Researcher: This site mixes exposed tryptophans, histidines and prolines with charged side chains, so a binder has to cover nonpolar surface without stranding polar groups. The target is the ferredoxin component of a naphthalene 1,2-dioxygenase/salicylate 5-hydroxylase system from Planctomycetaceae.

Its sequence is: MNYEDVCSVEEIPPNELRAFEVNGAFVAVAHLPGPNGDAAGGTFTAMEDSCPHAGAPLSDGHLEPGGCGEDGEPDVHGATVVCPLHAWRFDCRTGKWCDAPKGKVRVETYPVKIEAGRVLVHVPD

The starting 79-residue minibinder is: QRELREFLRILNNERLSYEELKELLERILDEIEELGFKISRDSIRAAFDEFYRRHGSTDALAEWLKEQIRPIIEYMENN

The predicted pose of the binder on its target:
């Protein structure tokens, strides 16, 4: 897999997200805080930086604690991104549209890994 | 979803004040929740007010409301 280095882990504070261009796509990278609300135990997620509703950049929105998961089980360690235009909510890990009763509408998500304090993202060709 | 289509007709045929659009938003959100959606009403209200603050146009705000409704109708028709 070809991962691209987008930033250091410190460039995205916990509970924040930023936009990057990776392999020709605009990507929203989110820093999900750890159990105490800080960076310790936190994770990073990446998704397409375009709300499927009206195309607003998700990176201009904000994170709320908790994800909706795949199977209706709350993801207490996840987060949702709230689109700035119409406040549609998407699970940061799965891309699922959390407001809808079925999970057929999604934002594309991308693999992320951390190496030597760097955030790396894979966007397929 | 018959109620959501009626709201679209109102928005297409009447000029509404900010307060009237705000009341209509609440009715729209009620209907969306009746259809089984789990929405954040506080976040949607904030987005509504921020959009109006930035654009200063009730015509634009009415279009914003229609953009909330149309995708719900489309989702229900496909599911």
């Amino acid at each position: 897999m070809n991962y691209e280095d987008v930033c250091s882990v410190e460039e995205i504070p916990p509970n924040e997200l930023r936009a990057f261009e990776v392999n020709g796509a605009f990507v929203a990278v989110a820093h999900l805080p750890g159990p105490n609300g800080d960076a310790a135990g936190g994770t990073f997620t990446a998704m397409e930086d375009s709300c499927p509703h009206a195309g607003a950049p998700l990176s201009d929105g904000h994170l709320e604690p908790g994800g909706c998961g795949e199977d209706g089980e709350p993801d207490v360690h996840g987060a949702t991104v709230v689109c700035p235009l119409h406040a549609w909510r998407f699970d940061c890990r799965t891309g699922k549209w959390c407001d809808a009763p079925k999970g057929k509408v999604r934002v594309e998500t991308y693999p992320v890994k951390i190496e030597a304090g760097r955030v790396l993202v894979h966007v397929p060709d | 979803q018959r109620e959501l289509r009626e709201f679209l007709r109102i928005l297409n045929n009447e000029r509404l004040s900010y307060e009237e659009l705000k009341e209509l938003l609440e009715r729209i959100l009620d209907e969306i929740e009746e259809l089984g959606f789990k929405i954040s009403r506080d976040s949607i209200r904030a987005a509504f007010d921020e959009f109006y603050r930035r654009h200063g146009s009730t015509d634009a705000l009415a279009e914003w409301l229609k953009e909330q409704i149309r995708p719900i109708i489309e989702y229900m028709e496909n599911n």

Modeller: Nothing here is measured: the structures and all effects on binding are a model's predictions. Each step edits the binder and is compared with the reference, the best design so far.

Researcher: What does isoleucine 72 to tyrosine do?

Modeller: Predicted affinity is about the same. From helix 4, either side chain rests against the target's Trp97, while the binder's Tyr75 loses its contact with that ring. One contact may simply offset the other. The starting design remains the reference.

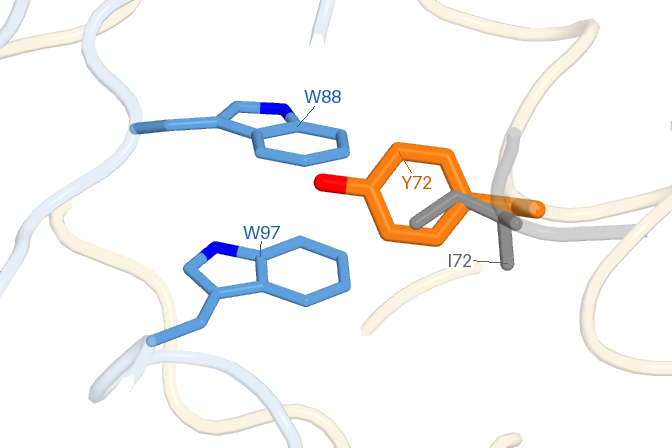
Isoleucine 72 to tyrosine near Trp88 and Trp97, with the old side chain gray, the new one orange and target residues blue. The close-ups each come from a single predicted structure, whose polar contacts are dashed; the text goes by what most predictions agree on, which may be fewer bonds.

Researcher: And lysine 38 to aspartate, isoleucine 44 to threonine and glutamate 67 to aspartate together?

Modeller: The modelled interaction hardly changes. In the binder's loop, Asp38 keeps the backbone hydrogen bonds to the target's Arg89 and Asp99 and adds a salt bridge to Arg89. But Thr44 in helix 3 only grazes the target's Ala87, where isoleucine sat snugly, and in helix 4 Asp67 and Gln68 both lose hydrogen bonds to the target's His86. Gains and losses may cancel, and nothing is kept.

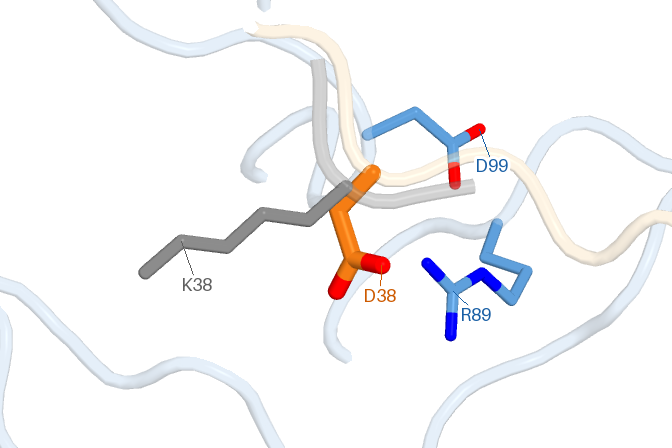
Lysine 38 to aspartate, with the target's Arg89 and Asp99.

Researcher: What about lysine 38 to histidine alone?

Modeller: Predicted affinity holds level, so lysine stays. The same hydrogen bonds to the target's Arg89 and Asp99 persist with lysine, aspartate or histidine, suggesting that this position works mainly through its backbone.

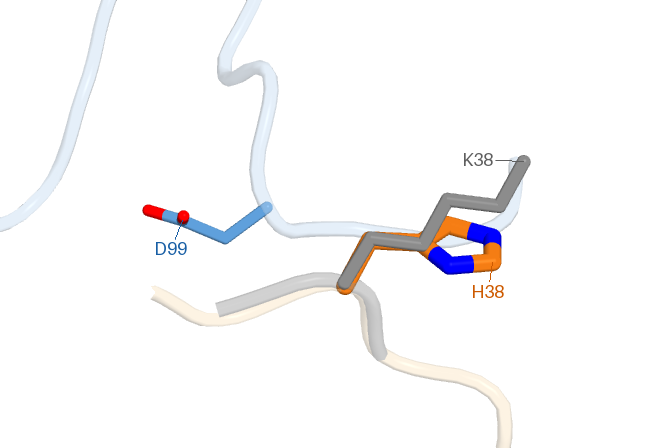
Lysine 38 to histidine, with the target's Asp99.

Researcher: Next door, isoleucine 39 to methionine?

Modeller: That is predicted to stabilize the complex, and it becomes the reference. Both side chains lie against the target's Asp99, so the contacts don't explain the gain. Unbranched, flexible methionine may settle more easily there.

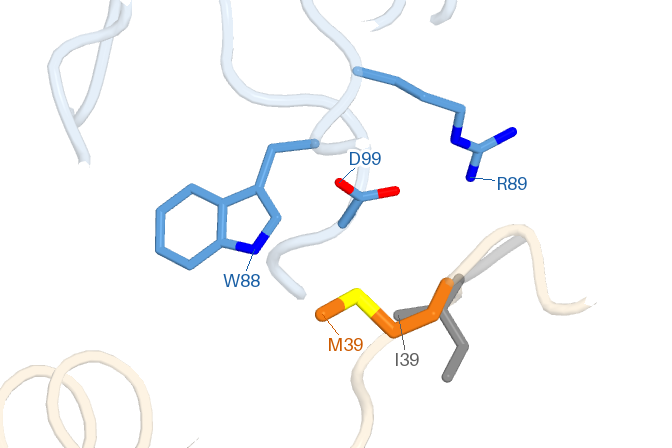
Isoleucine 39 to methionine, with the target's Trp88, Arg89 and Asp99.

Researcher: Now serine 43 to asparagine, glutamate 67 to aspartate and isoleucine 72 to tyrosine?

Modeller: Predicted affinity rises, and all three are carried forward. In helix 3, Asn43 keeps serine's hydrogen bond to the target's Glu64 and also reaches Val82. Asp67 holds its backbone bond to the target's His53 but lets go of His86, while Tyr72 covers the target's Trp97. The binder's Ser40 draws away from the target's Arg89, and its Gln68 loses hydrogen bonds to His86 and Trp88. Asn43 is a plausible contributor, since the other edits appeared in neutral steps, but it is never tested alone.

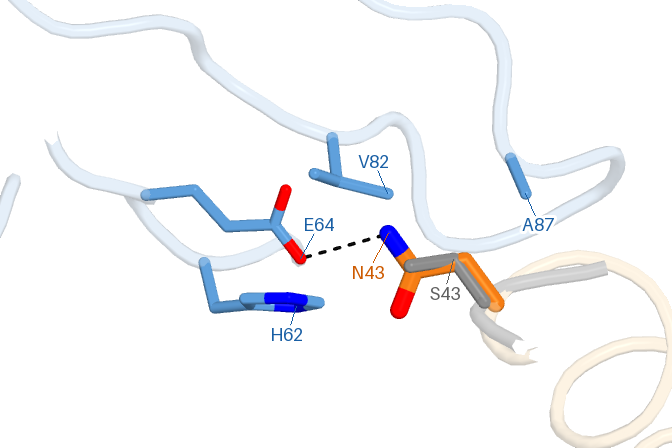
Serine 43 to asparagine, with the target's His62, Glu64, Val82 and Ala87.

Researcher: How about serine 40 to aspartate, phenylalanine 51 to histidine and aspartate 67 back to glutamate?

Modeller: The modelled interaction gets weaker, so the reference stands. Glu67 regains its hydrogen bond and packing with the target's His86. However, Asp40 brings a negative loop charge near the target's Glu64, and His51 in helix 3 mostly loses phenylalanine's contact with the target's Leu85. Repulsion, lost nonpolar cover or both could outweigh the restored bond.

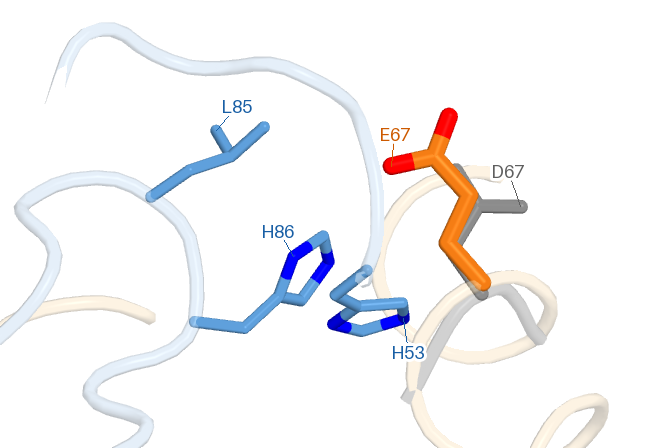
Aspartate 67 to glutamate, with the target's His53, Leu85 and His86.

Researcher: What happens with phenylalanine 37 to tyrosine, asparagine 43 to arginine and glutamine 68 to methionine?

Modeller: Predicted affinity falls sharply, and the set is dropped. In the binder's loop, Tyr37 meets the same target stretch as phenylalanine: Trp97, Asp99, Ala100 and Pro101. Met68 still touches the target's His86. Arg43 forms a salt bridge with the target's Glu64 but gives up Val82, and the binder's Met39 leaves Asp99. No single edit can be blamed, but a new salt bridge evidently guarantees nothing.

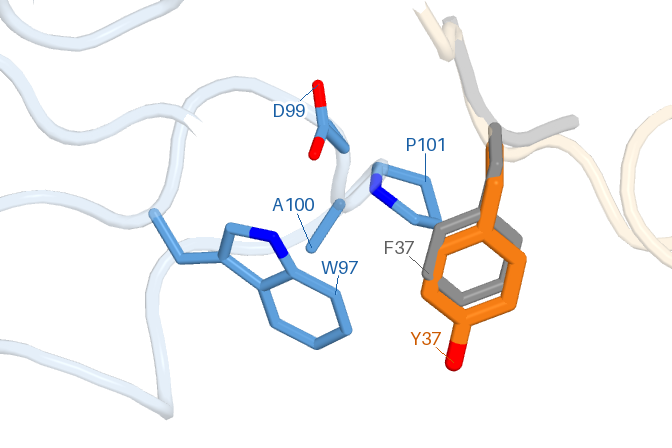
Phenylalanine 37 to tyrosine, with the target's Trp97, Asp99, Ala100 and Pro101.

Researcher: And proline 71 to methionine?

Modeller: It is predicted to destabilize the complex severely, so proline stays. Either residue sits against the target's His53 and Trp88. The binder's Gln68 and Tyr75 even gain contacts, though its Phe37 loses the target's Asp99. That hardly accounts for the drop. Proline's compact ring, or the bend it can give helix 4, may be what fits.

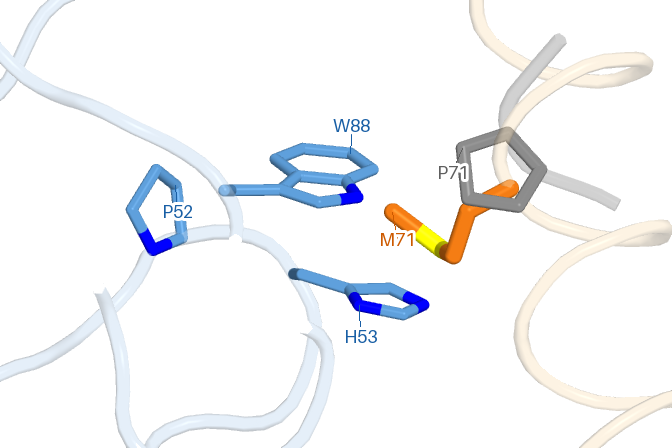
Proline 71 to methionine, with the target's Pro52, His53 and Trp88.

Researcher: Isoleucine 44 to glutamate?

Modeller: The modelled interaction gets far weaker, with no reliable placement of the binder, and the edit is discarded. In the reference, Ile44 only brushes the target's His86 and Ala87. Neutral threonine was tolerated in an earlier combination, so the likely trouble is a charge in a sheltered spot.

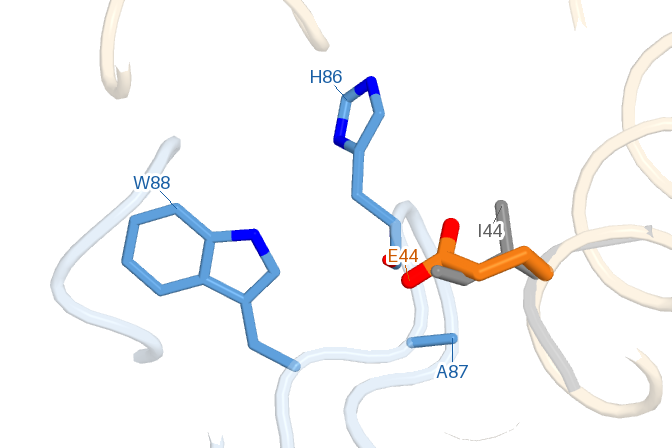
Isoleucine 44 to glutamate, with the target's His86, Ala87 and Trp88.

Researcher: What of alanine 47 to glycine?

Modeller: Predicted affinity falls steeply, and alanine is retained. Its methyl group lightly touches the target's Pro84, Leu85 and Ala87, whereas glycine only skims Leu85. The binder's Tyr75 picks up the target's Ala100, to no avail. Glycine may leave a hollow and also loosen helix 3.

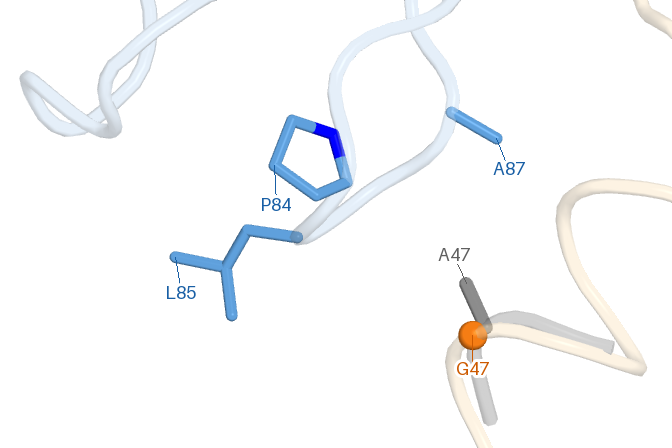
Alanine 47 to glycine, with the target's Pro84, Leu85 and Ala87.

Researcher: Then leucine 35 to aspartate, glycine 36 to serine and phenylalanine 37 to histidine?

Modeller: Together they are predicted to destabilize the complex greatly, leaving its arrangement uncertain, and none is kept. Leu35, at the end of helix 2, and Gly36 just after it make glancing contact with the target's Pro101, while Phe37 covers the stretch from Trp97 to Pro101. More polar residues could spoil that cover or the binder's own turn.

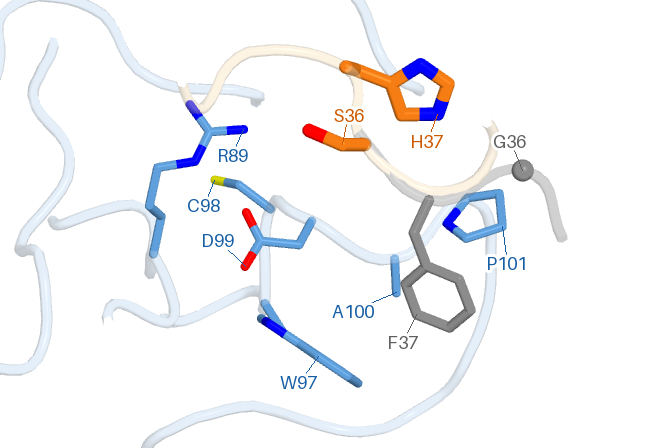
Phenylalanine 37 to histidine and glycine 36 to serine, laid onto the earlier design's pose, with the target's Trp97, Asp99, Ala100 and Pro101.

Researcher: What does tryptophan 64 to alanine do?

Modeller: The modelled interaction gets much weaker, so the reference is unchanged. From helix 4, the binder's Trp64 lies across the target's Leu85 and His86 and hydrogen bonds to both. Alanine scarcely reaches His86, and the binder's Phe51 also loses Leu85. New contacts from its Asp67 and Tyr75 don't compensate. The large ring seems to anchor this patch and support its neighbour.

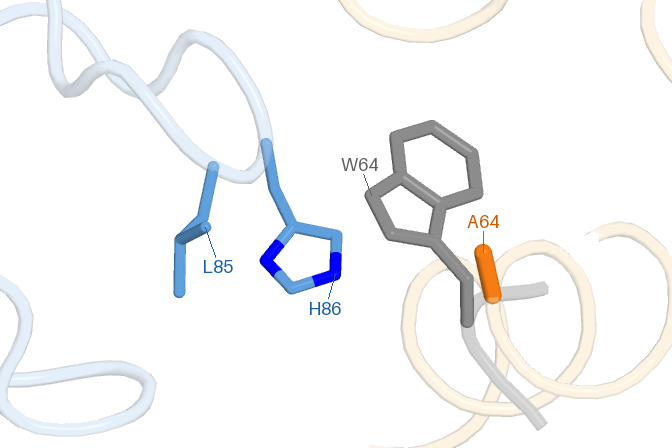
Tryptophan 64 to alanine, with the target's Leu85 and His86.

Researcher: And glycine 36 to aspartate, asparagine 43 to serine and aspartate 67 to leucine?

Modeller: Predicted affinity falls a long way, so all are set aside. With no trustworthy pose, we can't tell what becomes of Asn43's contacts with the target's Glu64 and Val82, or Asp67's backbone bond to His53. Serine served at 43 in the starting design, which casts more suspicion on the other edits.

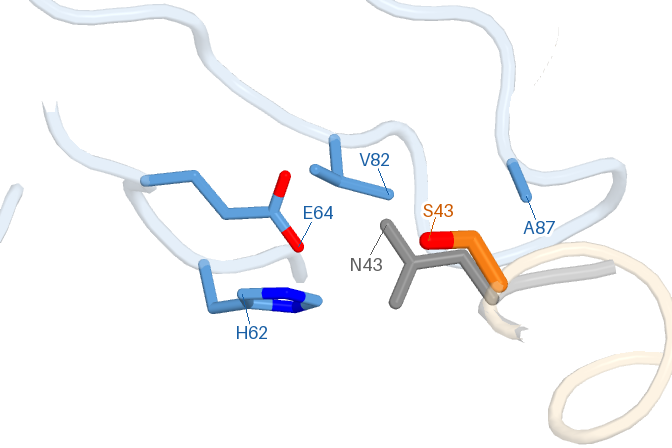
Asparagine 43 to serine, laid onto the earlier design's pose, with the target's His62, Glu64, Val82 and Ala87.

Researcher: Glycine 36 to tyrosine, on its own?

Modeller: This is predicted to destabilize the complex drastically, with no dependable docking, and glycine stays. Gly36 hardly meets the target's Pro101, yet every variant replacing it loses a clear pose. The turn may need backbone angles that glycine adopts most easily, or may lack room for a side chain.

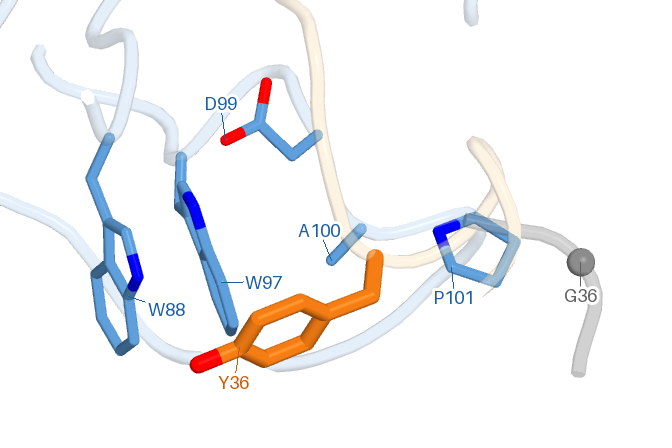
Glycine 36 to tyrosine, laid onto the earlier design's pose, with the target's Trp97, Asp99, Ala100 and Pro101.

Researcher: How does phenylalanine 37 to tryptophan fare?

Modeller: Predicted affinity falls heavily, so phenylalanine remains. Tryptophan touches the same target residues, Trp97, Asp99, Ala100 and Pro101, but the binder's Met39 comes off Asp99, as it did in the variant containing Tyr37. A larger ring may push the loop out of position.

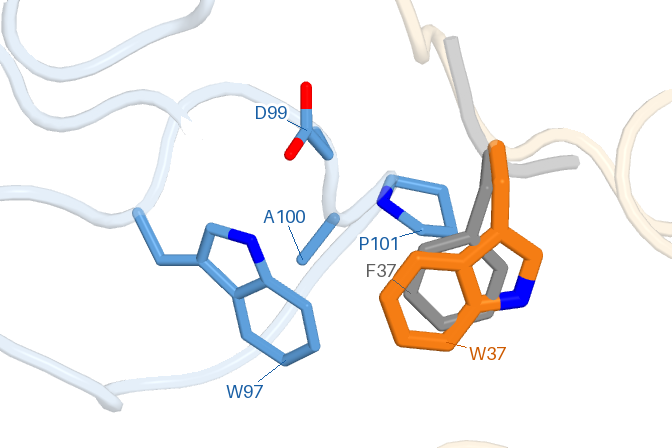
Phenylalanine 37 to tryptophan, with the target's Trp97, Asp99, Ala100 and Pro101.

Researcher: What about leucine 35 to proline, phenylalanine 37 to tyrosine and proline 71 to glutamate?

Modeller: The modelled interaction gets far weaker, no convincing pose emerges, and the reference holds. Pro35 could distort the end of helix 2, Tyr37 adds a hydroxyl near the target's Trp97, and Glu71 puts a charge where proline met the target's His53 and Trp88. Their effects can't be separated.

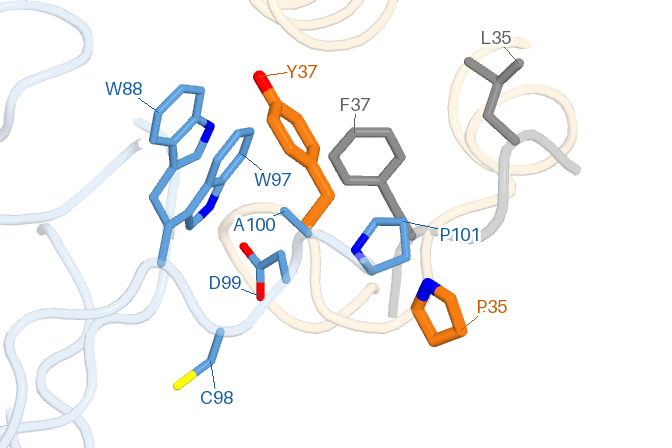
Phenylalanine 37 to tyrosine and leucine 35 to proline, laid onto the earlier design's pose, with the target's Trp97, Asp99, Ala100 and Pro101.

Researcher: And glutamine 68 to phenylalanine?

Modeller: Predicted affinity rises, and this becomes the reference. The binder's Gln68 had already lost its hydrogen bonds to the target and merely leaned on His86. Phenylalanine keeps that contact, probably offering the histidine a broader, flatter surface without burying an unpaired amide.

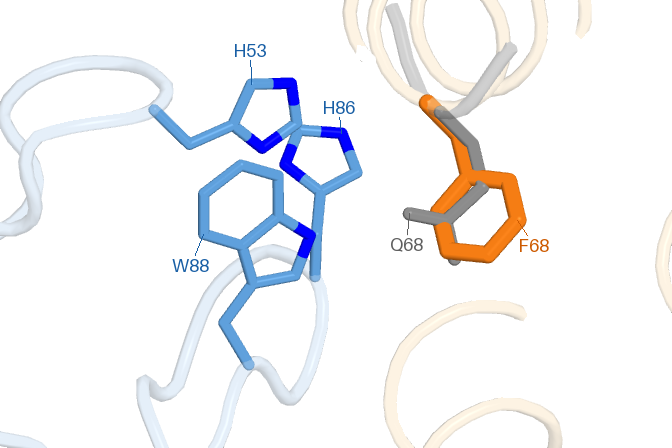
Glutamine 68 to phenylalanine, with the target's His53, His86 and Trp88.

Researcher: Which design is best overall?

Modeller: That one, which carries Met39, Asn43, Asp67, Phe68 and Tyr72. Its interface is confidently modelled, and its predicted affinity is far above the starting design's.

Its sequence is: QRELREFLRILNNERLSYEELKELLERILDEIEELGFKMSRDNIRAAFDEFYRRHGSTDALAEWLKDFIRPYIEYMENN

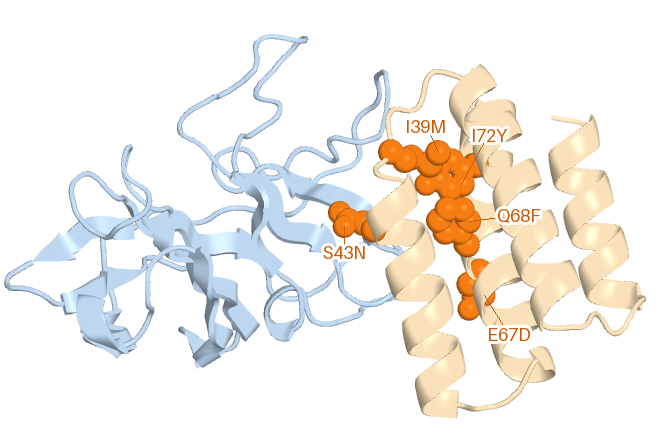
The final complex, with the target pale blue, the binder pale orange and side chains that differ from the start as orange spheres.

Researcher: So what does this target want from a binder?

Modeller: The predictions favor closely fitted rings over its exposed surface. The binder's Trp64, Phe51 and Phe68 cover the target's Leu85 and His86, and its Pro71 fits against His53 and Trp88. The binder's Tyr72 rests on Trp97 and, in the final design, hydrogen bonds to Trp88. Phenylalanine at 37 suits the target's Trp97 to Pro101 stretch, with flexible methionine at 39 against Asp99.

Around these, the predictions favor backbone hydrogen bonds from binder positions 38 and 67, where the side chain has some freedom, and a small neutral polar residue at 43 facing the target's Glu64. They also favor keeping the binder's Gly36, Ile44 and Ala47, however light their contacts. They argue against extra bulk at 37, replacing Pro71, shrinking Trp64, and negative charge at 44 or, less certainly, at 40.